# Side-chain changes in a nanobody against thioredoxin

The target is thioredoxin from Methanocaldococcus jannaschii: MVRVMVVIRIFGTGCPKCNQTYENVKKAVEELGIDAEIVKVTDVNEIAEWVFVTPGVAFDDVIVFEGKIPSVEEIKEELKSYLEGK

The starting binder is a nanobody (VHH): QVQLQESGGGLVQPGGSLRLSCAASGFTFSSYLMSWVRQAPGEGREWVSGITGKRGRTDYADSVKGRFTIARDNVKNTLYLLMDSLKSDDTAVYYCAKMAAYKDAYNIKYFDSWGQGTQVTVSS

The predicted pose of the binder on its target:
């Protein structure tokens, strides 16, 4: 069984900024060709356990973006950095 | 009914320490982001610190970073603020606040429940 390289959580209740963040994450994962599980976290009580501001993005247990729509390029750069240190 | 009751304020000299407590009831405390917010005389409310629910991730205003520590006890339904190296600028009423709508925990308009506050006075 092949493990995914990373679990990417996107925190938000489905607002336009959160939807755009999800699309940017999908594109970054596709462009890097990595094996990632992408999870939308939309329950407000669950979101309140992770981040202070939405949209938020976590790689595994590490919050990497909070309160902004990261660009595809920013996400790719952060993913490369995260996976190198893993 | 949501109830938040702060305690532990008082008069302290510069450089001193205090521990504030906030007893919470009427909601599932562990499921909510909680914050401390302060109001100095004649000023608006200033967000001081916040802590996420069960994960307990914390953040602080730059003015208190390194001096204050927020903590929560989800068994006792109590929020804490440990205040060290107190300065005269820290003089304020300190409020415990519960987040309502989850958008921006740094903006106090998104908090729907507030305690009555506890006075902290730092003076020589």
């Amino acid at each position: 069984m092949v493990r995914v390289m990373v679990v990417i959580r996107i925190f938000g209740t489905g607002c336009p900024k959160c939807n755009q963040t999800y699309e940017n994450v999908k594109k970054a994962v596709e462009e890097l060709g990595i094996d990632a599980e992408i999870v939308k976290v939309t329950d407000v009580n669950e979101i309140a356990e992770w981040v202070f501001v939405t949209p938020g993005v976590a790689f595994d247990d590490v919050i990497v973006f909070e309160g902004k729509i990261p660009s595809v390029e920013e996400i790719k750069e952060e993913l490369k950095s995260y996976l190198e240190g893993k | 009914q949501v109830q938040l009751q702060e305690s532990g304020g008082g008069l302290v000299q510069p450089g001193g320490s205090l521990r504030l407590s906030c007893a919470a009831s009427g909601f599932t405390f562990s499921s909510y982001l909680m914050s401390w917010v302060r109001q100095a005389p004649g000023e608006g409310r200033e967000w001081v610190s916040g802590i996420t629910g069960k994960r307990g991730r914390t953040d602080y205003a730059d003015s208190v970073k390194g001096r204050f520590t927020i903590a929560r006890d989800n068994v006792k339904n109590t929020l804490y603020l440990l205040m060290d190296s107190l300065k005269s600028d820290d003089t304020a009423v300190y409020y415990c606040a519960k987040m309502a709508a989850y958008k921006d925990a740094y903006n106090i308009k998104y908090f729907d429940s507030w305690g009555q506050g506890t006075q902290v006075t730092v003076s020589s």

The site comprises target V44, N45 and I47 to W50 in helices, V51 to T54 and D61 in loops, and I63 and E66 in strands. The nanobody meets it with its binding loops, CDR1, CDR2 and CDR3. Numbering is sequential along each chain and follows no antibody scheme.

All structures and binding effects here are computed predictions, not experimental measurements. Each variant is made from, and compared with, the reference: the best design so far, initially the starting binder.

## T58→V

Binder T58, in CDR2, only grazes target F52. What does replacing its hydroxyl with a methyl do?

Predicted binding is about the same, and the change is not kept. V58 remains marginal to the interface, which may explain the tolerance despite some contact shifts elsewhere.

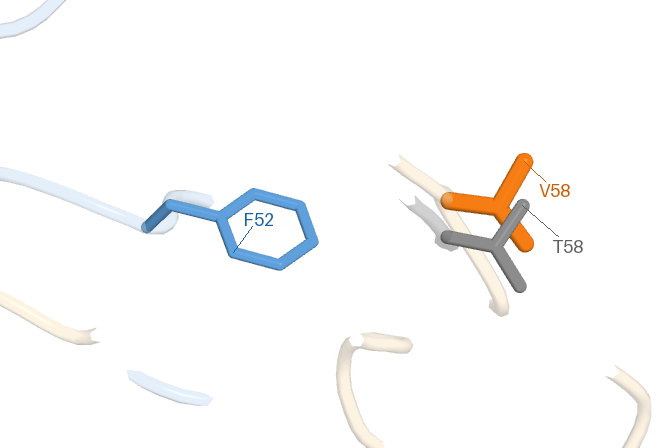
T58→V beside target F52, with the old side chain gray, the new one orange and target residues blue. Dashes in these pictures mark polar contacts in a single prediction; the text goes by what most predictions agree on, which may be fewer bonds.

## K103→G and Y106→K

In CDR3, binder K103 shares a backbone hydrogen bond with target T54, while Y106 rests against target F52 and V53. How do glycine and lysine fare in their places?

The variant is a poorer predicted binder. It has no reliable pose, so neither a looser backbone nor the missing ring can be singled out.

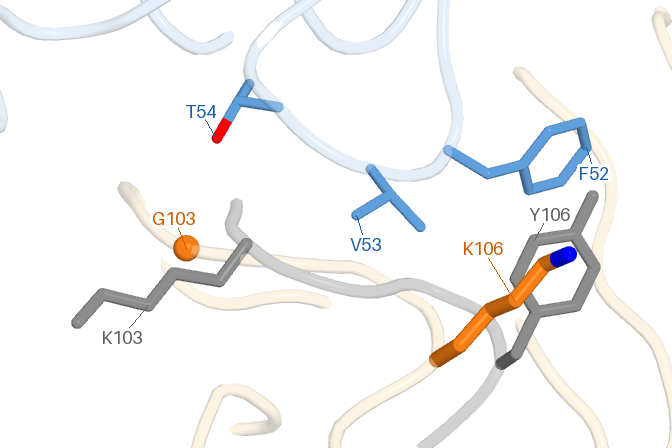
K103→G and Y106→K with target F52, V53 and T54.

## R55→Y

Binder R55, in CDR2, lies against target E49 and W50. Can tyrosine take its place?

The calculation strongly disfavors it. No dependable pose emerges, but a flexible, positive side chain plausibly suits acidic E49 better than a neutral ring does.

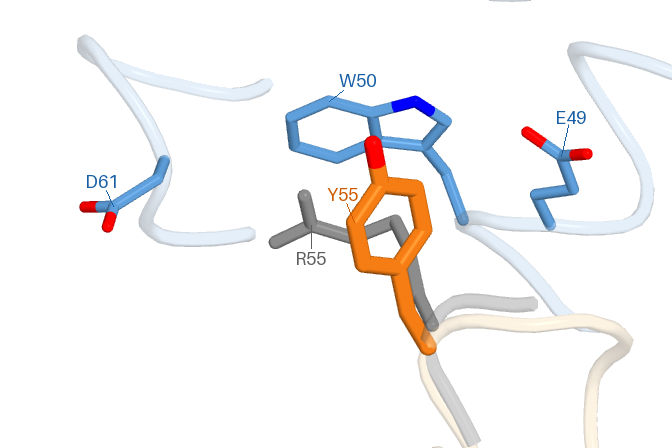
R55→Y with target E49, W50 and D61.

## Y106→K

What happens when binder Y106, against target F52 and V53, becomes lysine while K103 stays?

This variant is predicted to bind more weakly, so the lysine carries a cost without the glycine. Its placement is uncertain, though these nonpolar target residues probably prefer an aromatic neighbor to a charged one.

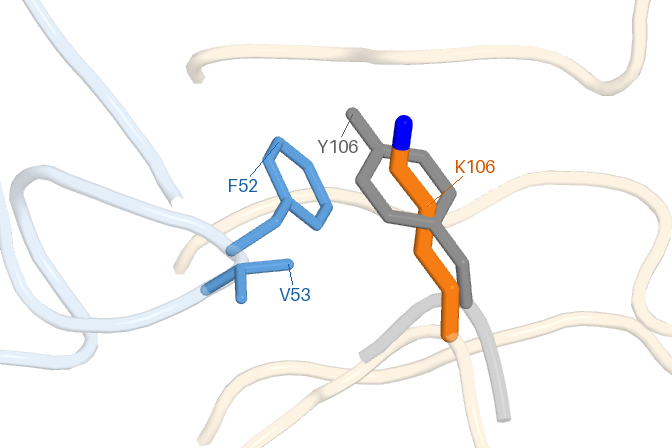
Y106→K with target F52 and V53.

## R57→V

Binder R57, in CDR2, forms a salt bridge with target E66, hydrogen-bonds to the W50 backbone and touches F52 and I63. What does valine do here?

The predicted effect is probably negative. V57 merely brushes F52, and binder K103 loses its backbone bond to target T54. Valine seems too short and nonpolar to do arginine's work.

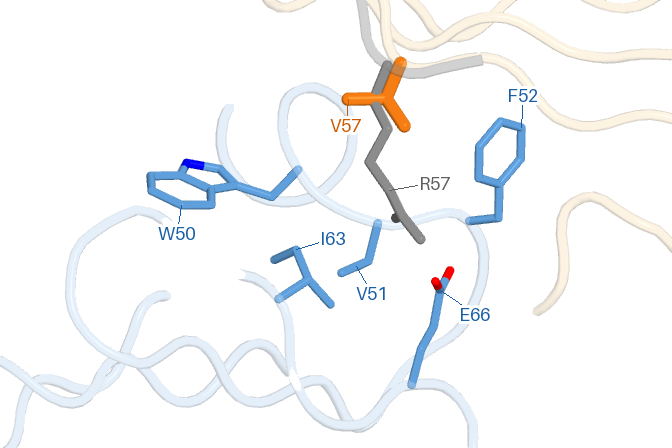
R57→V with target W50, F52, I63 and E66.

## Y102→M

Binder Y102, in CDR3, contacts target I47, A48, V51, F52 and T54, and hydrogen-bonds to the V51 and F52 backbone. How does methionine compare?

It gives a better predicted binder, which becomes the reference. M102 sits against I47, A48, F52 and V53 without those hydrogen bonds. A flexible nonpolar chain may fit this hydrophobic patch well enough to outweigh their loss.

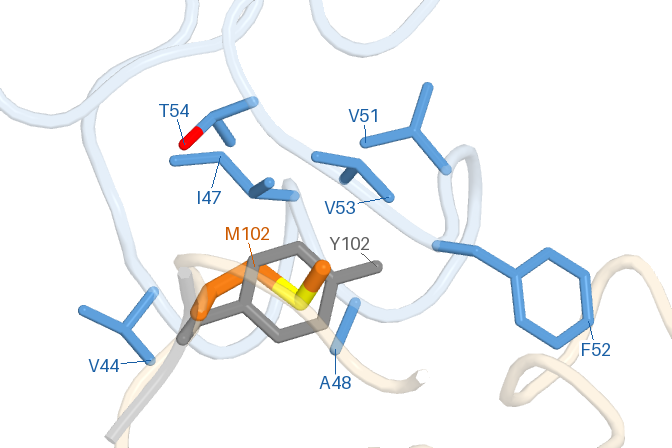
Y102→M with target I47, A48 and V51 to T54.

## M102→Y and K103→D

Binder M102 touches target I47, A48, F52 and V53, and K103 bonds to the target T54 backbone. What if tyrosine returns with aspartate next to it?

Together they are expected to hurt. Y102 bonds to the target V51 backbone but lacks methionine's F52 and V53 contacts, while D103 keeps the T54 bond. Reversing the earlier gain could account for this, but the charge swap is not separated from it.

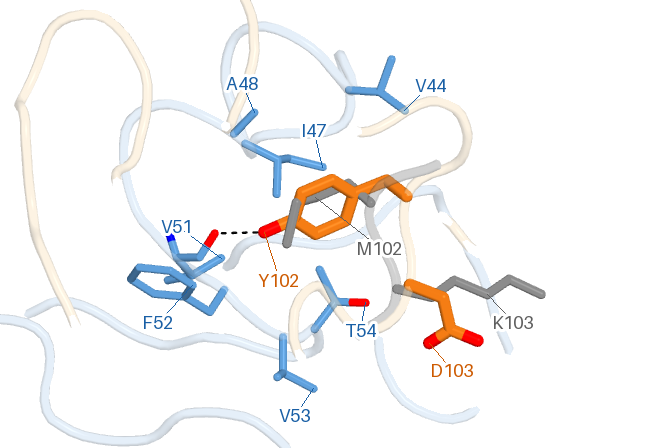
M102→Y and K103→D with target V44, I47, A48 and V51 to T54.

## L33→S

Binder L33, in CDR1, leans on target F52. Does a small polar serine serve as well?

The variant is predicted to bind far more weakly. With no trustworthy pose, the likeliest explanation is lost hydrophobic cover for the F52 ring.

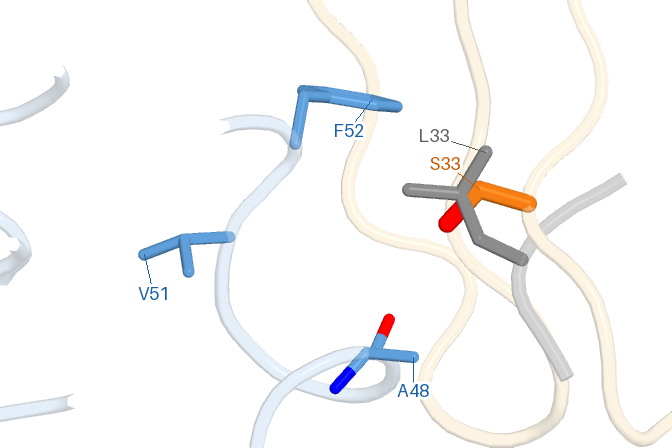
L33→S with target A48, V51 and F52.

## T52→G

Binder T52, in CDR2, touches target E49 and F52 and hydrogen-bonds to the E49 backbone. What follows from removing its side chain?

The predicted effect is strongly negative, and the binder cannot be placed with confidence. Glycine offers neither hydroxyl nor methyl and may also loosen the loop.

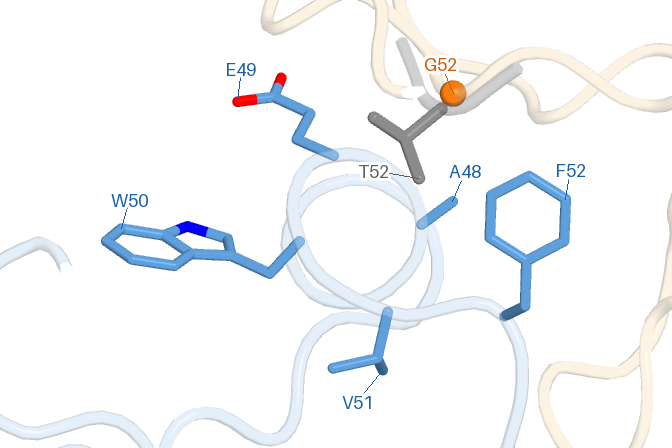
T52→G with target A48 to F52.

## G50→V

Binder G50, in CDR2, scarcely reaches target F52. What does adding a valine side chain do?

The calculation disfavors it. V50 does meet F52, but binder G53 loses its backbone bond to target A48, while the binder K54 and R55 backbones gain bonds to target E49. The added bulk appears to shift CDR2.

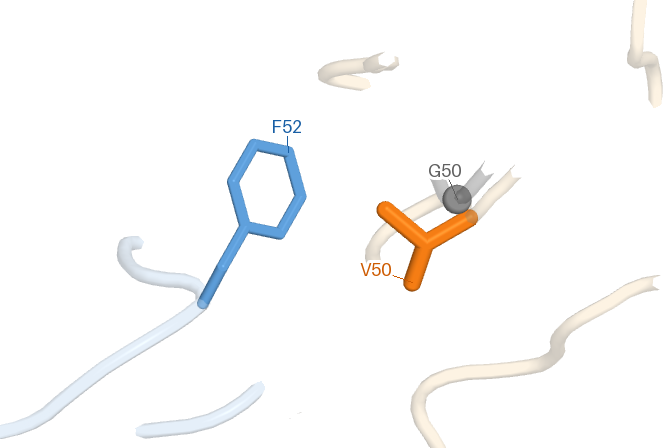
G50→V beside target F52.

## M102→W

Binder M102 lies among target I47, A48, F52 and V53. How does the larger tryptophan fare?

The result is a poorer predicted binder. W102 adds target V44, V51 and T54 but gives up A48. Binder K103 loses its T54 backbone bond and binder R57 leaves F52, suggesting that the ring fits at its neighbors' expense.

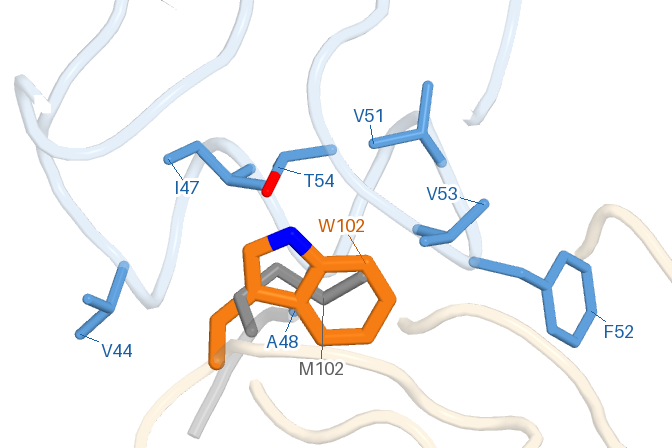
M102→W with target V44, I47, A48 and V51 to T54.

## L33→I

Binder L33 contacts target F52. Does moving its branch point, as isoleucine does, matter?

This variant is predicted to bind more tightly and becomes the reference. I33 keeps F52 and also reaches target A48, while binder M102 gains target T54. The new shape apparently fits better while preserving the nonpolar character that serine lacks.

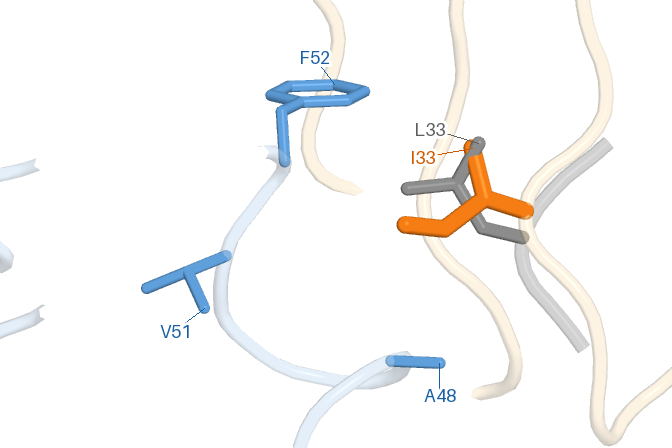
L33→I with target A48, V51 and F52.

## R57→V alongside I33 and M102

Binder R57 still engages target W50, F52, I63 and E66. How does valine fare in the current reference?

Here it is a far poorer predicted binder. V57 only skims target E49, W50 and F52. The salt bridge and hydrogen bond vanish in both backgrounds, making their loss a likely cause.

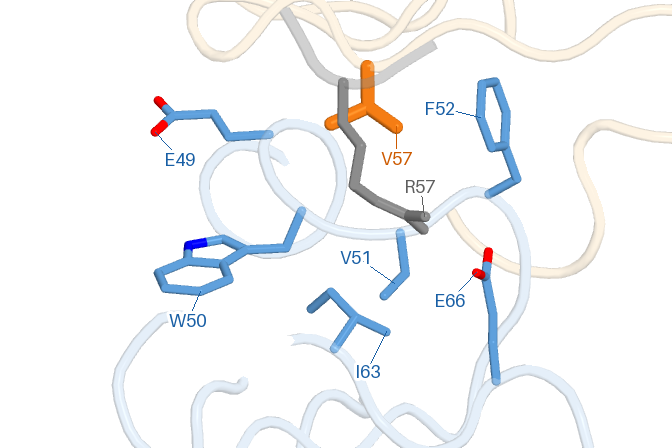
R57→V with target E49, W50, F52, I63 and E66.

## S31→D and D104→N

Binder S31, in CDR1, touches target N45, and binder D104, in CDR3, touches target V53. What comes of adding a negative charge at the first and removing one at the second?

The pair is expected to help slightly, and both changes enter the reference. Each position keeps its partner, and binder M102 loses contact with target V51. The contacts do not explain the gain, and neither change can be credited alone.

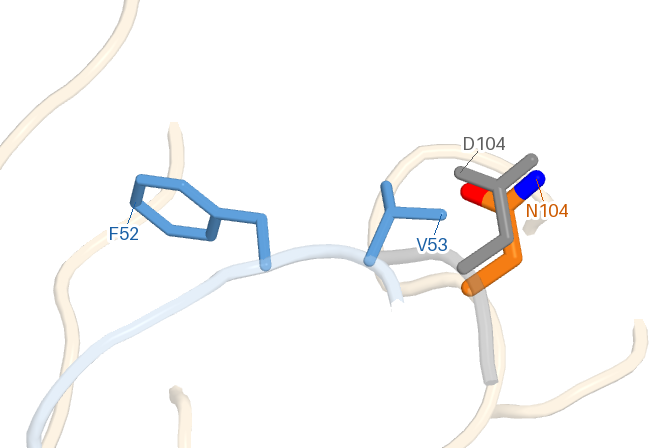
D104→N with target F52 and V53.

## A101→P

Binder A101, in CDR3, has no lasting contact with the target. What does a rigid proline do there?

The predicted effect is neutral, and alanine stays. P101 also stays clear of the target, but binder M102 trades target I47, A48 and F52 for T13. The contacts do not show why this shift has so little effect.

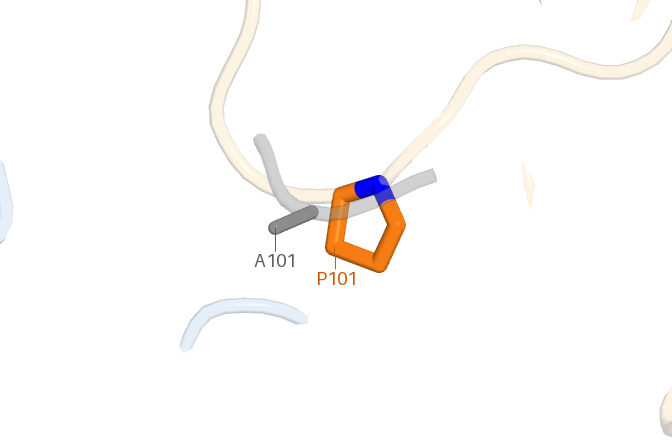
A101→P, with no target residue near enough to draw.

## I51→V and R55→T

In CDR2, binder I51 grazes target F52, while R55 touches target E49 and W50 and now bonds to the D61 backbone. What if both are shortened?

The variant is predicted to bind much more weakly and has no well-defined pose. Losing arginine is a plausible cause, given R55→Y, but V51 in the binder may contribute.

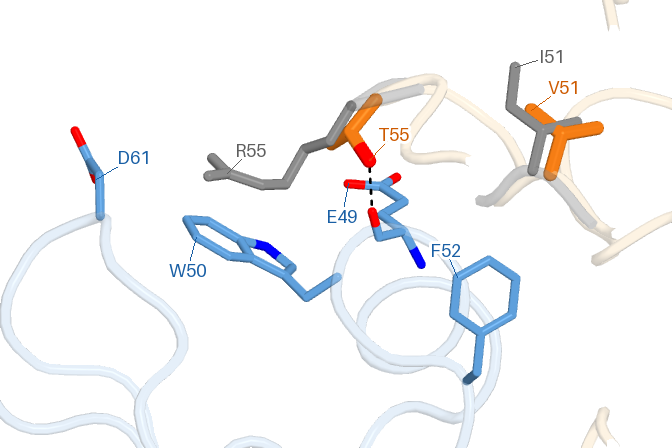
I51→V and R55→T with target E49, W50, F52 and D61.

## A105→S

Binder A105, in CDR3, nestles against target F52, with a hydrogen bond between their backbones. What does an added hydroxyl do?

It is expected to hurt badly. S105 instead touches target G12, T13 and C15 and hydrogen-bonds to T13 and T54, while binder R57 and M102 both lose F52. The hydroxyl may be poorly accommodated beside that ring, pushing the binder into another pose.

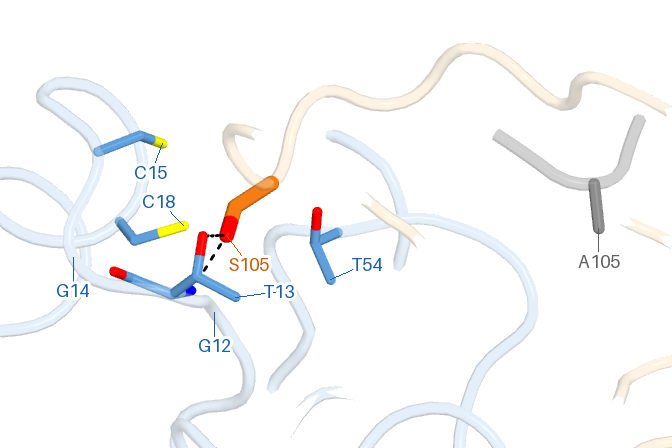
A105→S, with the old binder laid onto the new pose, near target G12 to C15, C18 and T54.

## D59→L

Binder D59, in CDR2, borders target F52. How does nonpolar leucine compare beside this ring?

It is strongly disfavored by the calculation. L59 still touches F52, but binder M102 loses its packing against target F52, V53 and T54, gaining only a backbone bond to T54. The cost may therefore be indirect, through the seating of CDR3.

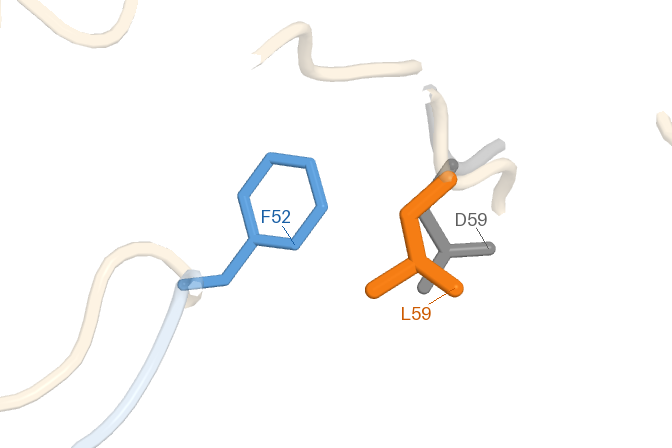
D59→L beside target F52.

## G50→I

Binder G50 makes only glancing contact with target F52. What does isoleucine bring?

The predicted effect is negative. I50 reaches F52, and binder M102 exchanges target V53 for V51. As with valine, filling this space seems to disturb the fit elsewhere.

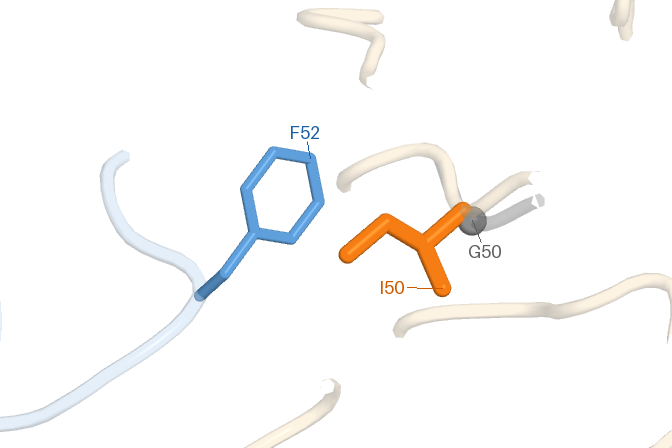
G50→I beside target F52.

## The overall best design

The best design carries S31→D, L33→I, Y102→M and D104→N: QVQLQESGGGLVQPGGSLRLSCAASGFTFSDYIMSWVRQAPGEGREWVSGITGKRGRTDYADSVKGRFTIARDNVKNTLYLLMDSLKSDDTAVYYCAKMAAMKNAYNIKYFDSWGQGTQVTVSS

It is a far better predicted binder than the start, and its interface is modelled with moderate confidence.

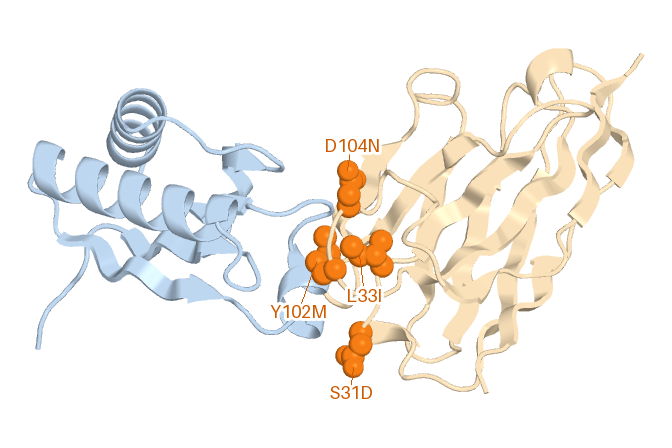
The final complex, with the target pale blue, the binder pale orange and side chains that differ from the start as orange spheres.

## What this target wants from a binder

The predictions favor a close nonpolar fit around target F52 and its neighbors: branched isoleucine at binder position 33, flexible methionine at 102, small alanine at 105 and aromatic tyrosine at 106. Around that core they favor binder T52 bonding to the target backbone, and long, positive R55 and R57 near target E49 and E66, respectively. Binder D31 and N104 add a slight predicted benefit as a pair.

The predictions disfavor serine at binder positions 33 and 105, lysine at 106, bulky rings at 102, and the loss of T52 or either arginine. They also disfavor adding hydrophobic bulk simply because F52 is close: binder G50 fares better than valine or isoleucine, and D59 far better than leucine.